The target was the NifU N-terminal domain-containing protein from Actinomycetota.

Target sequence: MDKLSIRIEETPNPNAHRYVLNRQVQEEAKGRFFAADDQPDEPLVLALVQVDGVTNVLLLPNSVTVNKDNERDWKAVDDATLAVIEDHFT

Starting nanobody, numbered sequentially along the chain: QVQLQESGGGLVQAGGSLRLSCAAAGRDFMILTMGWFRQAPGKEREFVGTMLWFNGRTYYADSVKGRFIISRDNAKNTVYLQMNSLKPEDTAVYYCAADIYNYETLVAYNYWGQGTQVTVSS

A model of the two together, with the target as the first chain:
């Protein structure tokens, strides 16, 4: 299995970053959306929506898109999001 | 293979209104966000506003909040920008921008329109 690779992509929404992985995040082709207060039970999604400043998470087969509060800085959100993803897949 | 086409630009007097449209055309895609950026001569491109497509939530730049309204027609894959109380400083080329998921590749991509000119005279 290749070393975990995560690439952060900006989107045309300044409050959204996409984290593209060389791992399958979900089997379903359909995108799945979670808000912070949906209380999801999947470990990865639960950890992501609990990152400080995260409002929404979108799962695609090989990526996670995180939306943040307008007031939060991306540096902190990116660092926390990367840590969650790395912990999940290692 | 998604293309964005803006329309609705033009010349308008200060205090007036104008509505821009942007349609996404193609096959086997899901819009994730659609919105607007603008660029005035000699300035950096700036965010105007966007809509999260799955729930319709909108975000706006402070400079346009309360004056500009983003709406959509889901059946036409079209986002609109209603610009009210226009000021000369709103003069710019307005670009449609979208994040769109492609079901054939299972990858989301950023797309940009070619821009439409809005000129607000004093």
């Amino acid at each position: 299995m290749d070393k975990l690779s995560i690439r952060i992509e900006e989107t045309p929404n300044p409050n959204a970053h996409r984290y593209v992985l060389n791992r399958q995040v979900q089997e379903e082709a359909k995108g799945r959306f979670f808000a912070a207060d949906d209380q999801p039970d999947e470990p990865l999604v639960l950890a992501l929506v609990q990152v400080d400043g995260v409002t929404n998470v979108l799962l695609l087969p090989n990526s996670v898109t995180v939306n943040k509060d307008n007031e939060r800085d991306w540096k902190a959100v990116d660092d926390a999001t990367l840590a969650v993803i790395e912990d999940h897949f290692t | 293979q998604v293309q964005l086409q803006e329309s609705g630009g033009g010349l308008v007097q200060a205090g007036g209104s104008l509505r821009l449209s942007c349609a996404a055309a193609g096959r086997d895609f899901m819009i994730l966000t659609m919105g607007w950026f603008r660029q005035a001569p000699g300035k950096e491109r700036e965010f105007v506003g966007t809509m999260l497509w799955f729930n319709g939530r909108t975000y706006y730049a402070d400079s346009v909040k309360g004056r500009f309204i983003i709406s959509r027609d889901n059946a036409k894959n079209t986002v609109y920008l209603q610009m009210n109380s226009l000021k000369p400083e709103d003069t710019a080329v307005y670009y449609c921008a979208a994040d769109i998921y492609n079901y054939e590749t299972l990858v989301a991509y950023n797309y940009w329109g070619q821009g439409t000119q809005v000129t607000v005279s004093s």

All structures and effects on binding described here were computed, not measured.

## Design 1: Leu32Phe + Tyr101Met

Leu32Phe + Tyr101Met was predicted to weaken binding greatly relative to the starting nanobody, the first incumbent. Leu32 in CDR1 had rested against target Leu58, while Tyr101 in CDR3 had hydrogen-bonded to the backbone of target Ala29 and packed against target Ala29 and Leu60. The mutant could not be placed reliably. Extra bulk at 32 or loss of the phenol at 101 could have been responsible.

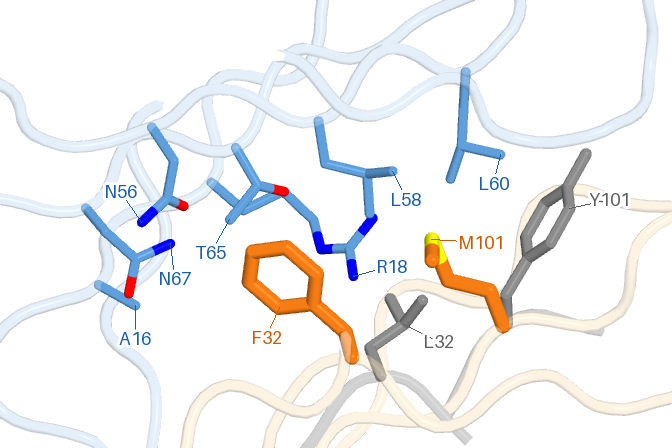
Leu32Phe and Tyr101Met near target Arg18, Leu58 and Leu60, with old side chains gray, new ones orange and target residues blue. These views use one predicted model apiece and draw its polar contacts as dashes; the description keeps to bonds found in a majority of the models.

## Design 2: Tyr59Ile + Asp99Asn

The prediction for Tyr59Ile + Asp99Asn was strongly deleterious. Tyr59 in CDR2 had only grazed the target, but Asp99 in CDR3 had formed a salt bridge with target Arg18 and lain against target Thr11. Asparagine keeps aspartate's size without its charge, making the salt bridge a plausible casualty, although no dependable complex emerged and the mutations were not separated.

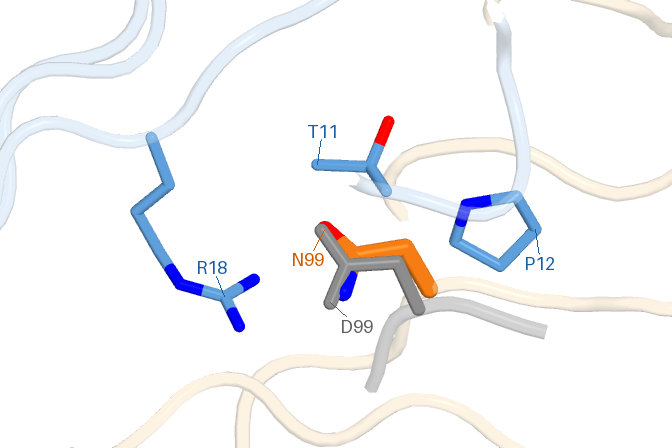
Asp99Asn beside target Thr11, Pro12 and Arg18.

## Design 3: Tyr103Leu

Tyr103Leu was predicted to weaken binding severely. This CDR3 tyrosine had made only glancing contact with target Ala29 and Lys30, yet the leucine variant had no trustworthy binding mode. Such light contacts did not explain the loss; the ring may have helped shape the loop.

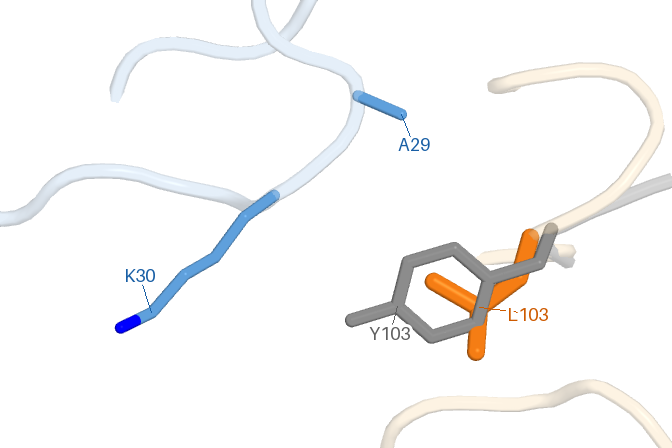
Tyr103Leu laid onto the incumbent's pose, near target Ala29 and Lys30.

## Design 4: Asn55Tyr + Leu106Val

Together, Asn55Tyr + Leu106Val were predicted to be highly deleterious. Asn55 in CDR2 had lacked a stable target contact, whereas Leu106 in CDR3 had leaned on target Ala29. The mutant's placement was uncertain. The shorter valine may have fallen short of that target loop, or the tyrosine may have been hard to accommodate.

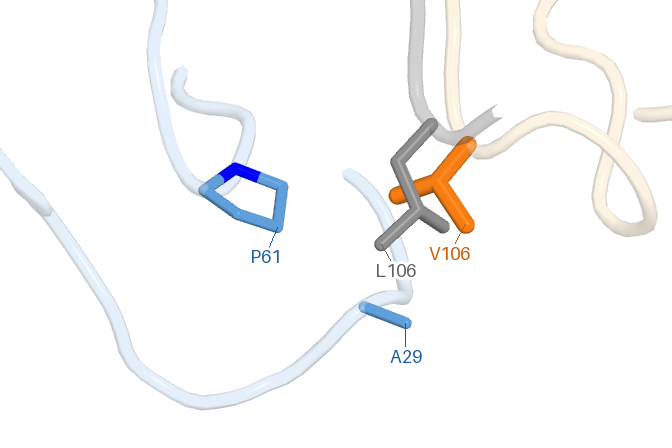
Leu106Val with target Ala29 and Pro61.

## Design 5: Ala98Tyr

A large weakening of binding was predicted for Ala98Tyr. Ala98, at the base of CDR3, had just brushed target Pro12, and no reliable complex formed with tyrosine. Replacing a methyl group with a large aromatic side chain may have crowded the loop next to binder Asp99.

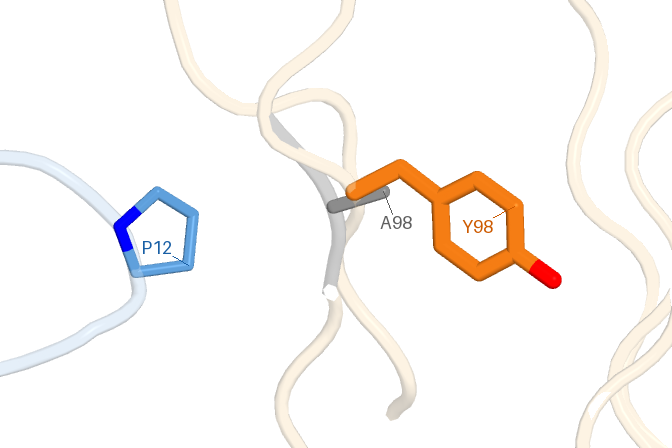
Ala98Tyr superimposed on the incumbent's pose, beside target Pro12.

## Design 6: Tyr101Phe

Tyr101Phe was predicted to be strongly deleterious. The ring still lay against target Leu60, but both the hydrogen bond and the packing with target Ala29 disappeared. A new contact between binder Met30 and target Gly31 did not compensate. Because only a hydroxyl was removed, that group probably tethered CDR3 to the backbone of the target loop.

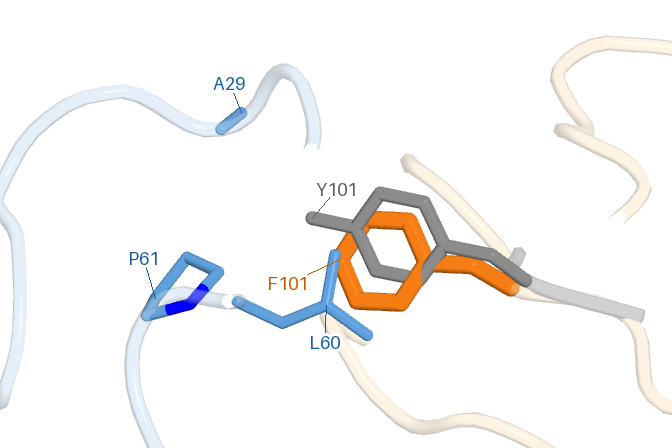
Tyr101Phe among target Ala29, Leu60 and Pro61.

## Design 7: Leu106Ile

With Leu106Ile, binding was predicted to weaken sharply. Leucine had packed against target Ala29; isoleucine merely skimmed target Pro61, and the nanobody shifted on the target. The two side chains are similar in size and hydrophobicity, so branching next to the backbone may have been the problem, a feature shared by the valine in design 4.

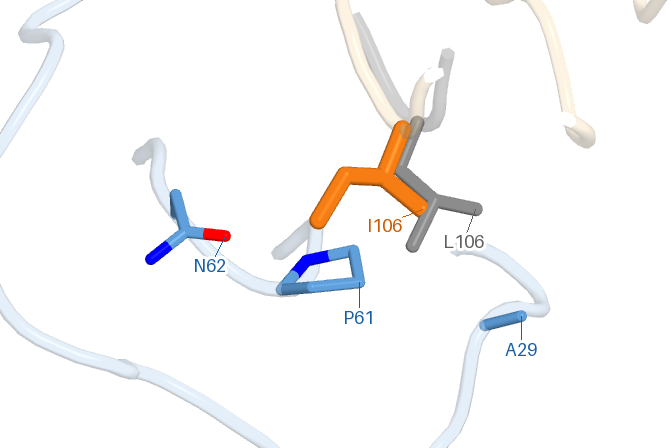
Leu106Ile near target Ala29, Pro61 and Asn62.

## Design 8: Phe54Met + Asp99Met

Phe54Met + Asp99Met had a severely deleterious predicted effect. Phe54 in CDR2 had made an aromatic contact with target Phe33, and binder Asp99 had paired with target Arg18. Flexible, neutral methionine supplies neither a ring nor a charge. Without a credible model of the complex, the loss could not be assigned to either site.

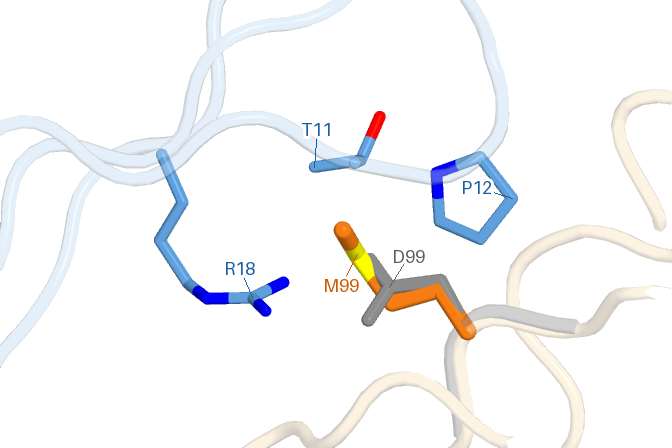
Asp99Met laid onto the incumbent's pose, with target Thr11, Pro12 and Arg18.

## Design 9: Leu32Val

Leu32Val was predicted to weaken binding. The smaller valine kept the hydrophobic contact with target Leu58, but the backbone of binder Ala108 lost its hydrogen bond to target Arg18. The cost therefore seemed indirect, perhaps arising from a small change in how CDR3 was seated.

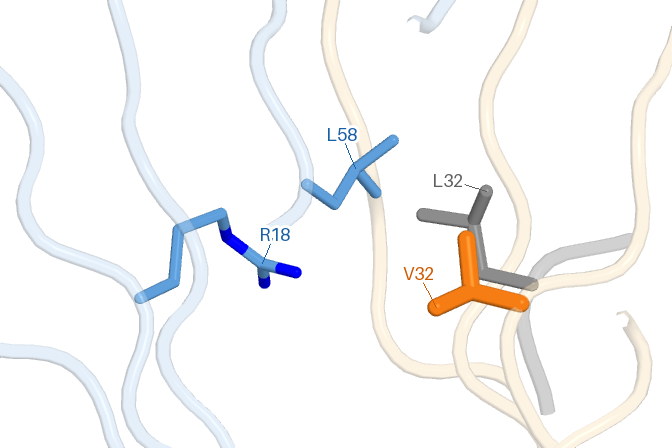
Leu32Val with target Leu58 and Arg18.

## Design 10: Tyr101Phe + Ala108Val

Combining Tyr101Phe + Ala108Val was predicted to be highly deleterious. In the incumbent, Ala108 in CDR3 had both packed against target Arg18 and hydrogen-bonded to it through its backbone. The mutant found no convincing orientation. Removing the hydroxyl that bonded to target Ala29 had already been costly alone, so the valine's own effect remained unclear.

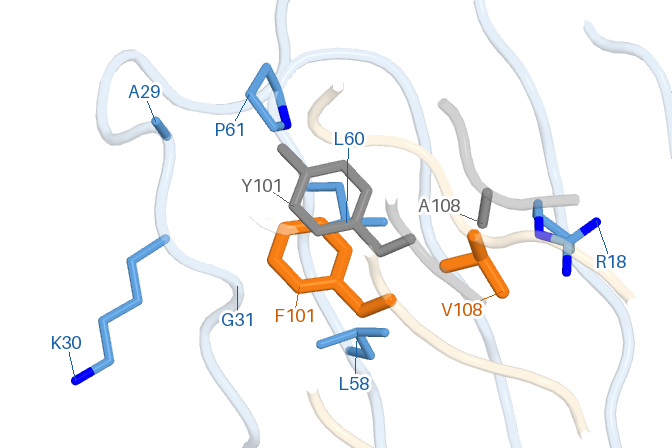
Tyr101Phe and Ala108Val near target Arg18, Ala29, Leu60 and Pro61.

## Design 11: Tyr59Ser + Tyr101Trp

Tyr59Ser + Tyr101Trp was predicted to weaken binding greatly, and no reliable arrangement was obtained. Tryptophan is larger than tyrosine and places its hydrogen-bond donor differently, so it probably could not reproduce the link to target Ala29. Serine also removed a ring that had lightly touched target Asn13, Asn15, Thr55 and Asn56.

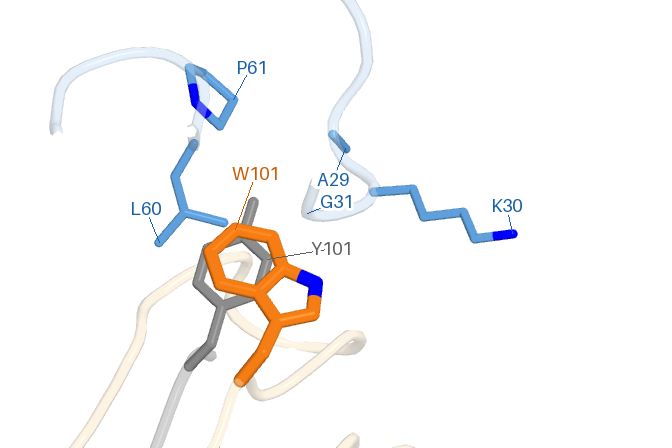
Tyr101Trp beside target Ala29, Lys30, Gly31, Leu60 and Pro61.

## Design 12: Asp99Gln

On its own, Asp99Gln was predicted to be strongly deleterious. Glutamine is longer and uncharged, so it could not preserve the salt bridge to target Arg18, and the complex became poorly defined. Consistent with the designs containing asparagine and methionine here, this suggested a need for the carboxylate.

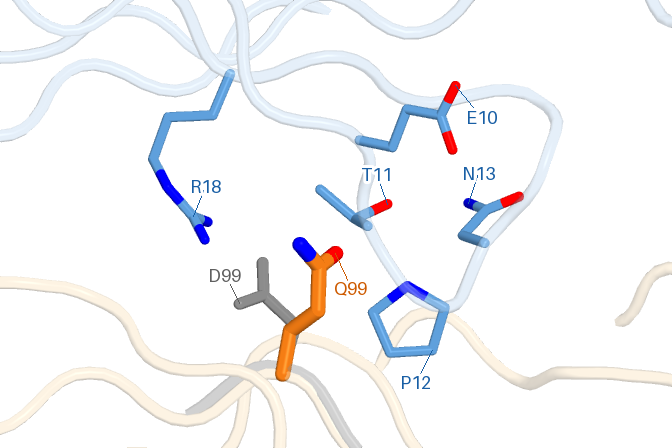
Asp99Gln overlaid on the incumbent's pose, near target Thr11, Pro12 and Arg18.

## Design 13: Arg57Glu + Tyr109Arg

Arg57Glu + Tyr109Arg was predicted to strengthen binding, and this design became the incumbent. Position 57 in CDR2 had no persistent target contact before or after, and position 109 in CDR3 only grazed target Arg18 with either side chain. Elsewhere, binder Leu52 gained packing against target Asn67. Contacts at the mutated sites did not explain the gain, and neither mutation could be credited alone. Both were carried forward.

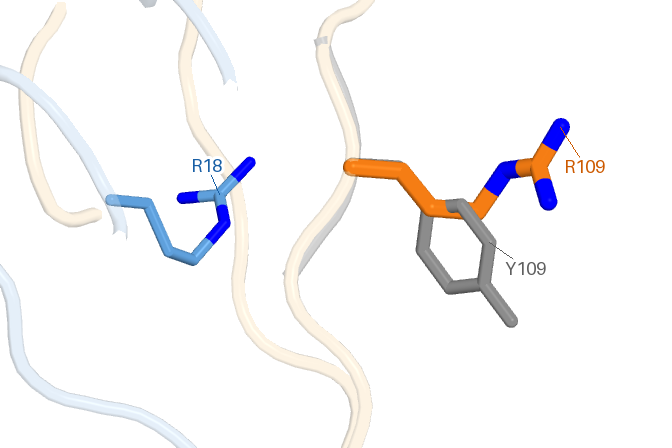
Tyr109Arg next to target Arg18.

## Design 14: Leu32Val

Added to the new incumbent, Leu32Val was predicted to be beneficial and was retained. Valine again held the contact with target Leu58, now joined by binder Met30, and binder Asn110 gained a hydrogen bond to target Arg18. Binder Leu52 and Asp99 lost their packing against target Asn67 and Thr11, respectively.

The smaller side chain may have let neighbouring residues resettle, with a result that depended on the rest of the nanobody. In design 9, the same mutation had cost a hydrogen bond to target Arg18; alongside Arg57Glu + Tyr109Arg, it brought a new one.

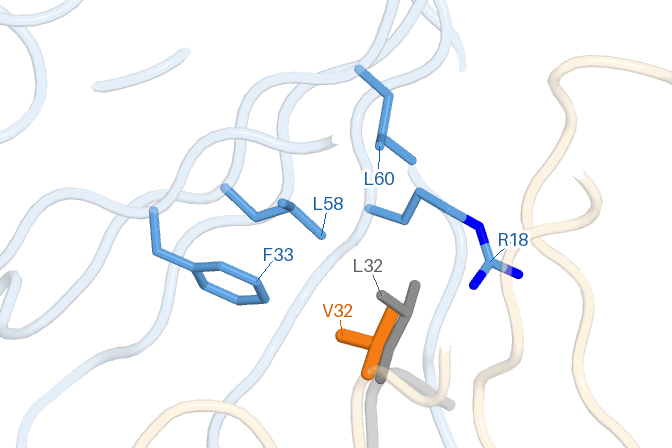
Leu32Val among target Arg18, Phe33, Leu58 and Leu60.

## Design 15: Ala108Ile

Ala108Ile was predicted to weaken binding severely. Isoleucine packed against target Arg18 and reached target Leu60, but the backbone hydrogen bond to that arginine was lost. Binder Tyr101 also lost packing with target Ala29 and Pro61, as did binder Leu106 with that proline. Binder Asp99 gained contact with target Thr11 and Pro12, which did not compensate. The added bulk appeared to pry part of CDR3 away.

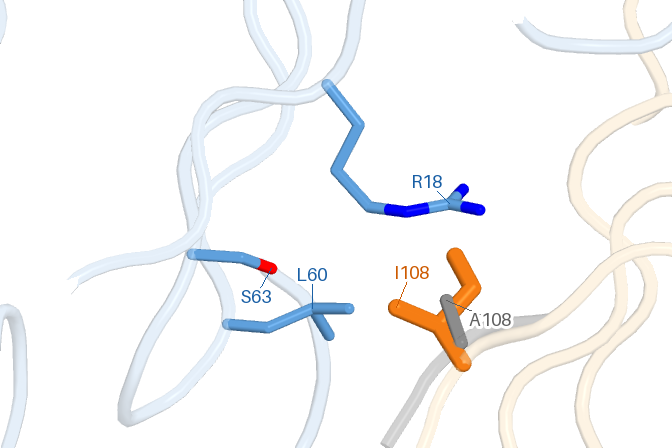
Ala108Ile with target Arg18, Leu60 and Ser63.

## Design 16: Asn110Tyr

For Asn110Tyr, the predicted effect was strongly deleterious. This CDR3 asparagine had hydrogen-bonded to target Arg18 and the backbone of target Glu10. Tyrosine kept only the packing against target Pro12, where binder Trp112 gained contact and binder Ala97 lost it. Binder Thr50 and Leu106 also came away from target Asn13 and Pro61, respectively. The ring was probably too large for a polar site that suited a compact amide.

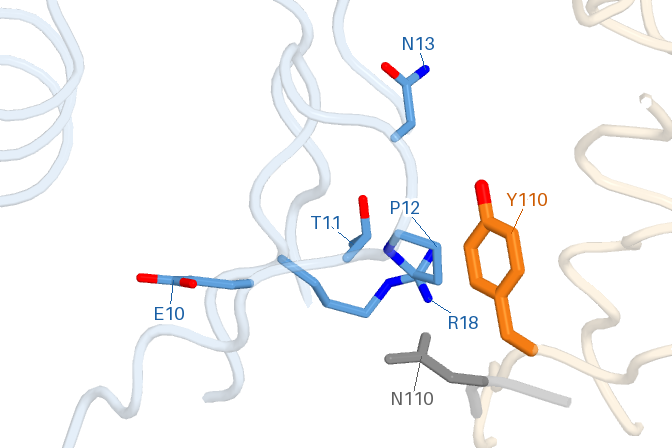
Asn110Tyr near target Glu10, Pro12, Asn13 and Arg18.

## Design 17: Glu57Asp

Glu57Asp was predicted to be neutral, and the incumbent stayed. Glutamate had lightly touched target Asn56, while the shorter aspartate made no lasting contact. With the negative charge preserved, side-chain length seemed to matter little at this peripheral site.

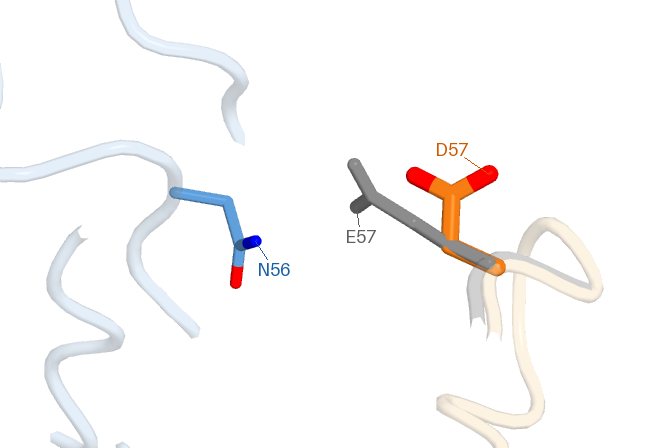
Glu57Asp beside target Asn56.

## Design 18: Met30Glu

Met30Glu left predicted binding about unchanged and was not kept. Met30 in CDR1 had lain against target Phe33 and Leu58; glutamate left that hydrophobic patch and only brushed target Lys30 and Gly31. Meanwhile, binder Phe54, Asn55 and Tyr103 gained packing against target Leu58, Phe33 and Lys30, respectively, which may have offset the loss.

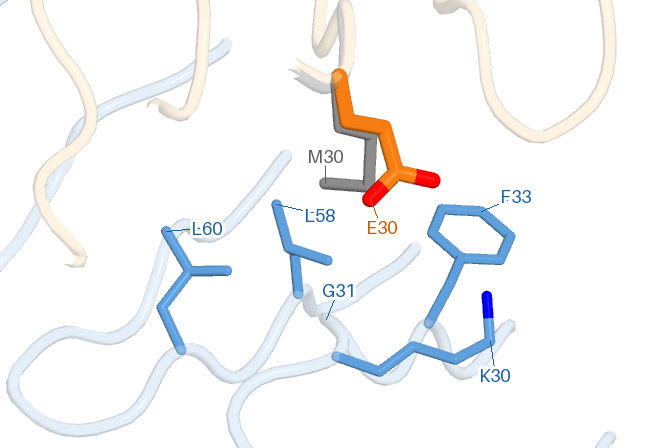
Met30Glu with target Lys30, Gly31, Phe33 and Leu58.

## Design 19: Asp99Trp + Tyr103Trp

Asp99Trp + Tyr103Trp was predicted to be highly deleterious. In the incumbent, Asp99 had formed the salt bridge with target Arg18, and Tyr103 had rested on target Ala29. The mutant could not be positioned with confidence. Loss of the charge fitted the earlier results at 99, although either bulky indole could also have distorted CDR3.

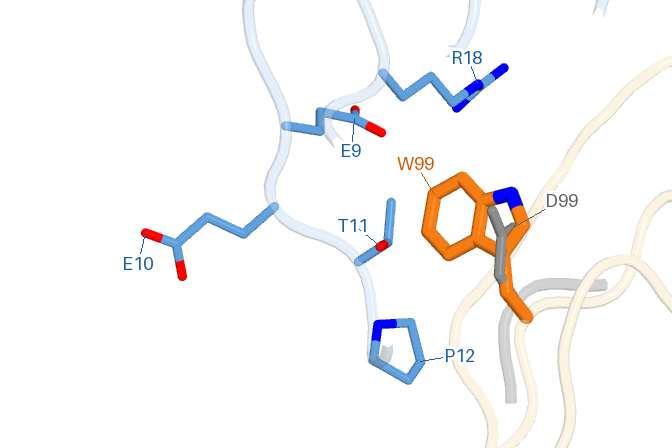
Asp99Trp near target Glu10, Thr11, Pro12 and Arg18.

## Final design

The best design was design 14, carrying Leu32Val + Arg57Glu + Tyr109Arg. Its interface was modelled with confidence, and its predicted binding was far stronger than that of the starting nanobody.

Final sequence: QVQLQESGGGLVQAGGSLRLSCAAAGRDFMIVTMGWFRQAPGKEREFVGTMLWFNGETYYADSVKGRFIISRDNAKNTVYLQMNSLKPEDTAVYYCAADIYNYETLVARNYWGQGTQVTVSS

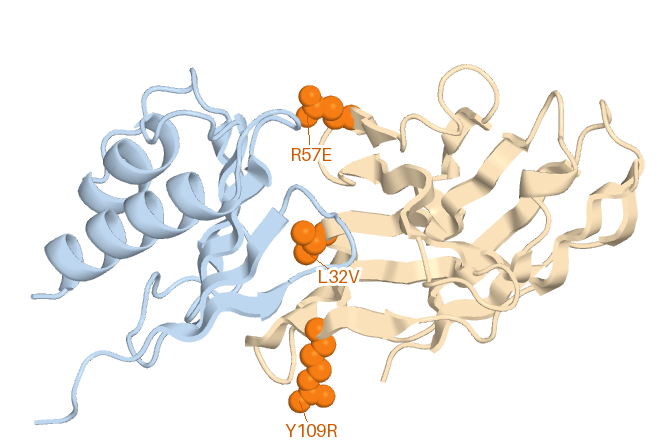
The final complex, with the target pale blue, the nanobody pale orange and the side chains of Leu32Val, Arg57Glu and Tyr109Arg as orange spheres.

## What the predictions favored

The predictions favored a CDR3 that met target Arg18 with compact partners: a carboxylate at binder 99, a small alanine at 108 with its backbone free to hydrogen-bond, and an asparagine at 110 that also reached the backbone of target Glu10. Around target Ala29, Leu60 and Pro61, they favored binder Tyr101 with its hydroxyl intact, Tyr103 over leucine, and Leu106 over isoleucine.

Target Phe33 and Leu58 were covered by hydrophobic binder residues Met30, Val32 and Phe54, although the methionine was replaceable and valine was preferred only with Arg57Glu + Tyr109Arg present. Either acidic residue served at binder 57. Target Pro12, Asn13 and Pro14 lay against binder Thr33, Phe37, Phe47, Thr50 and Ala97, none of which was varied, and binder Tyr59 hydrogen-bonded to target Asn70.

The binder changes to avoid, according to the predictions, were removing the charge at 99 or the hydroxyl at 101, branching near the backbone at 106, and adding bulk at 98, 108 or 110. New packing did not make up for lost CDR3 hydrogen bonds.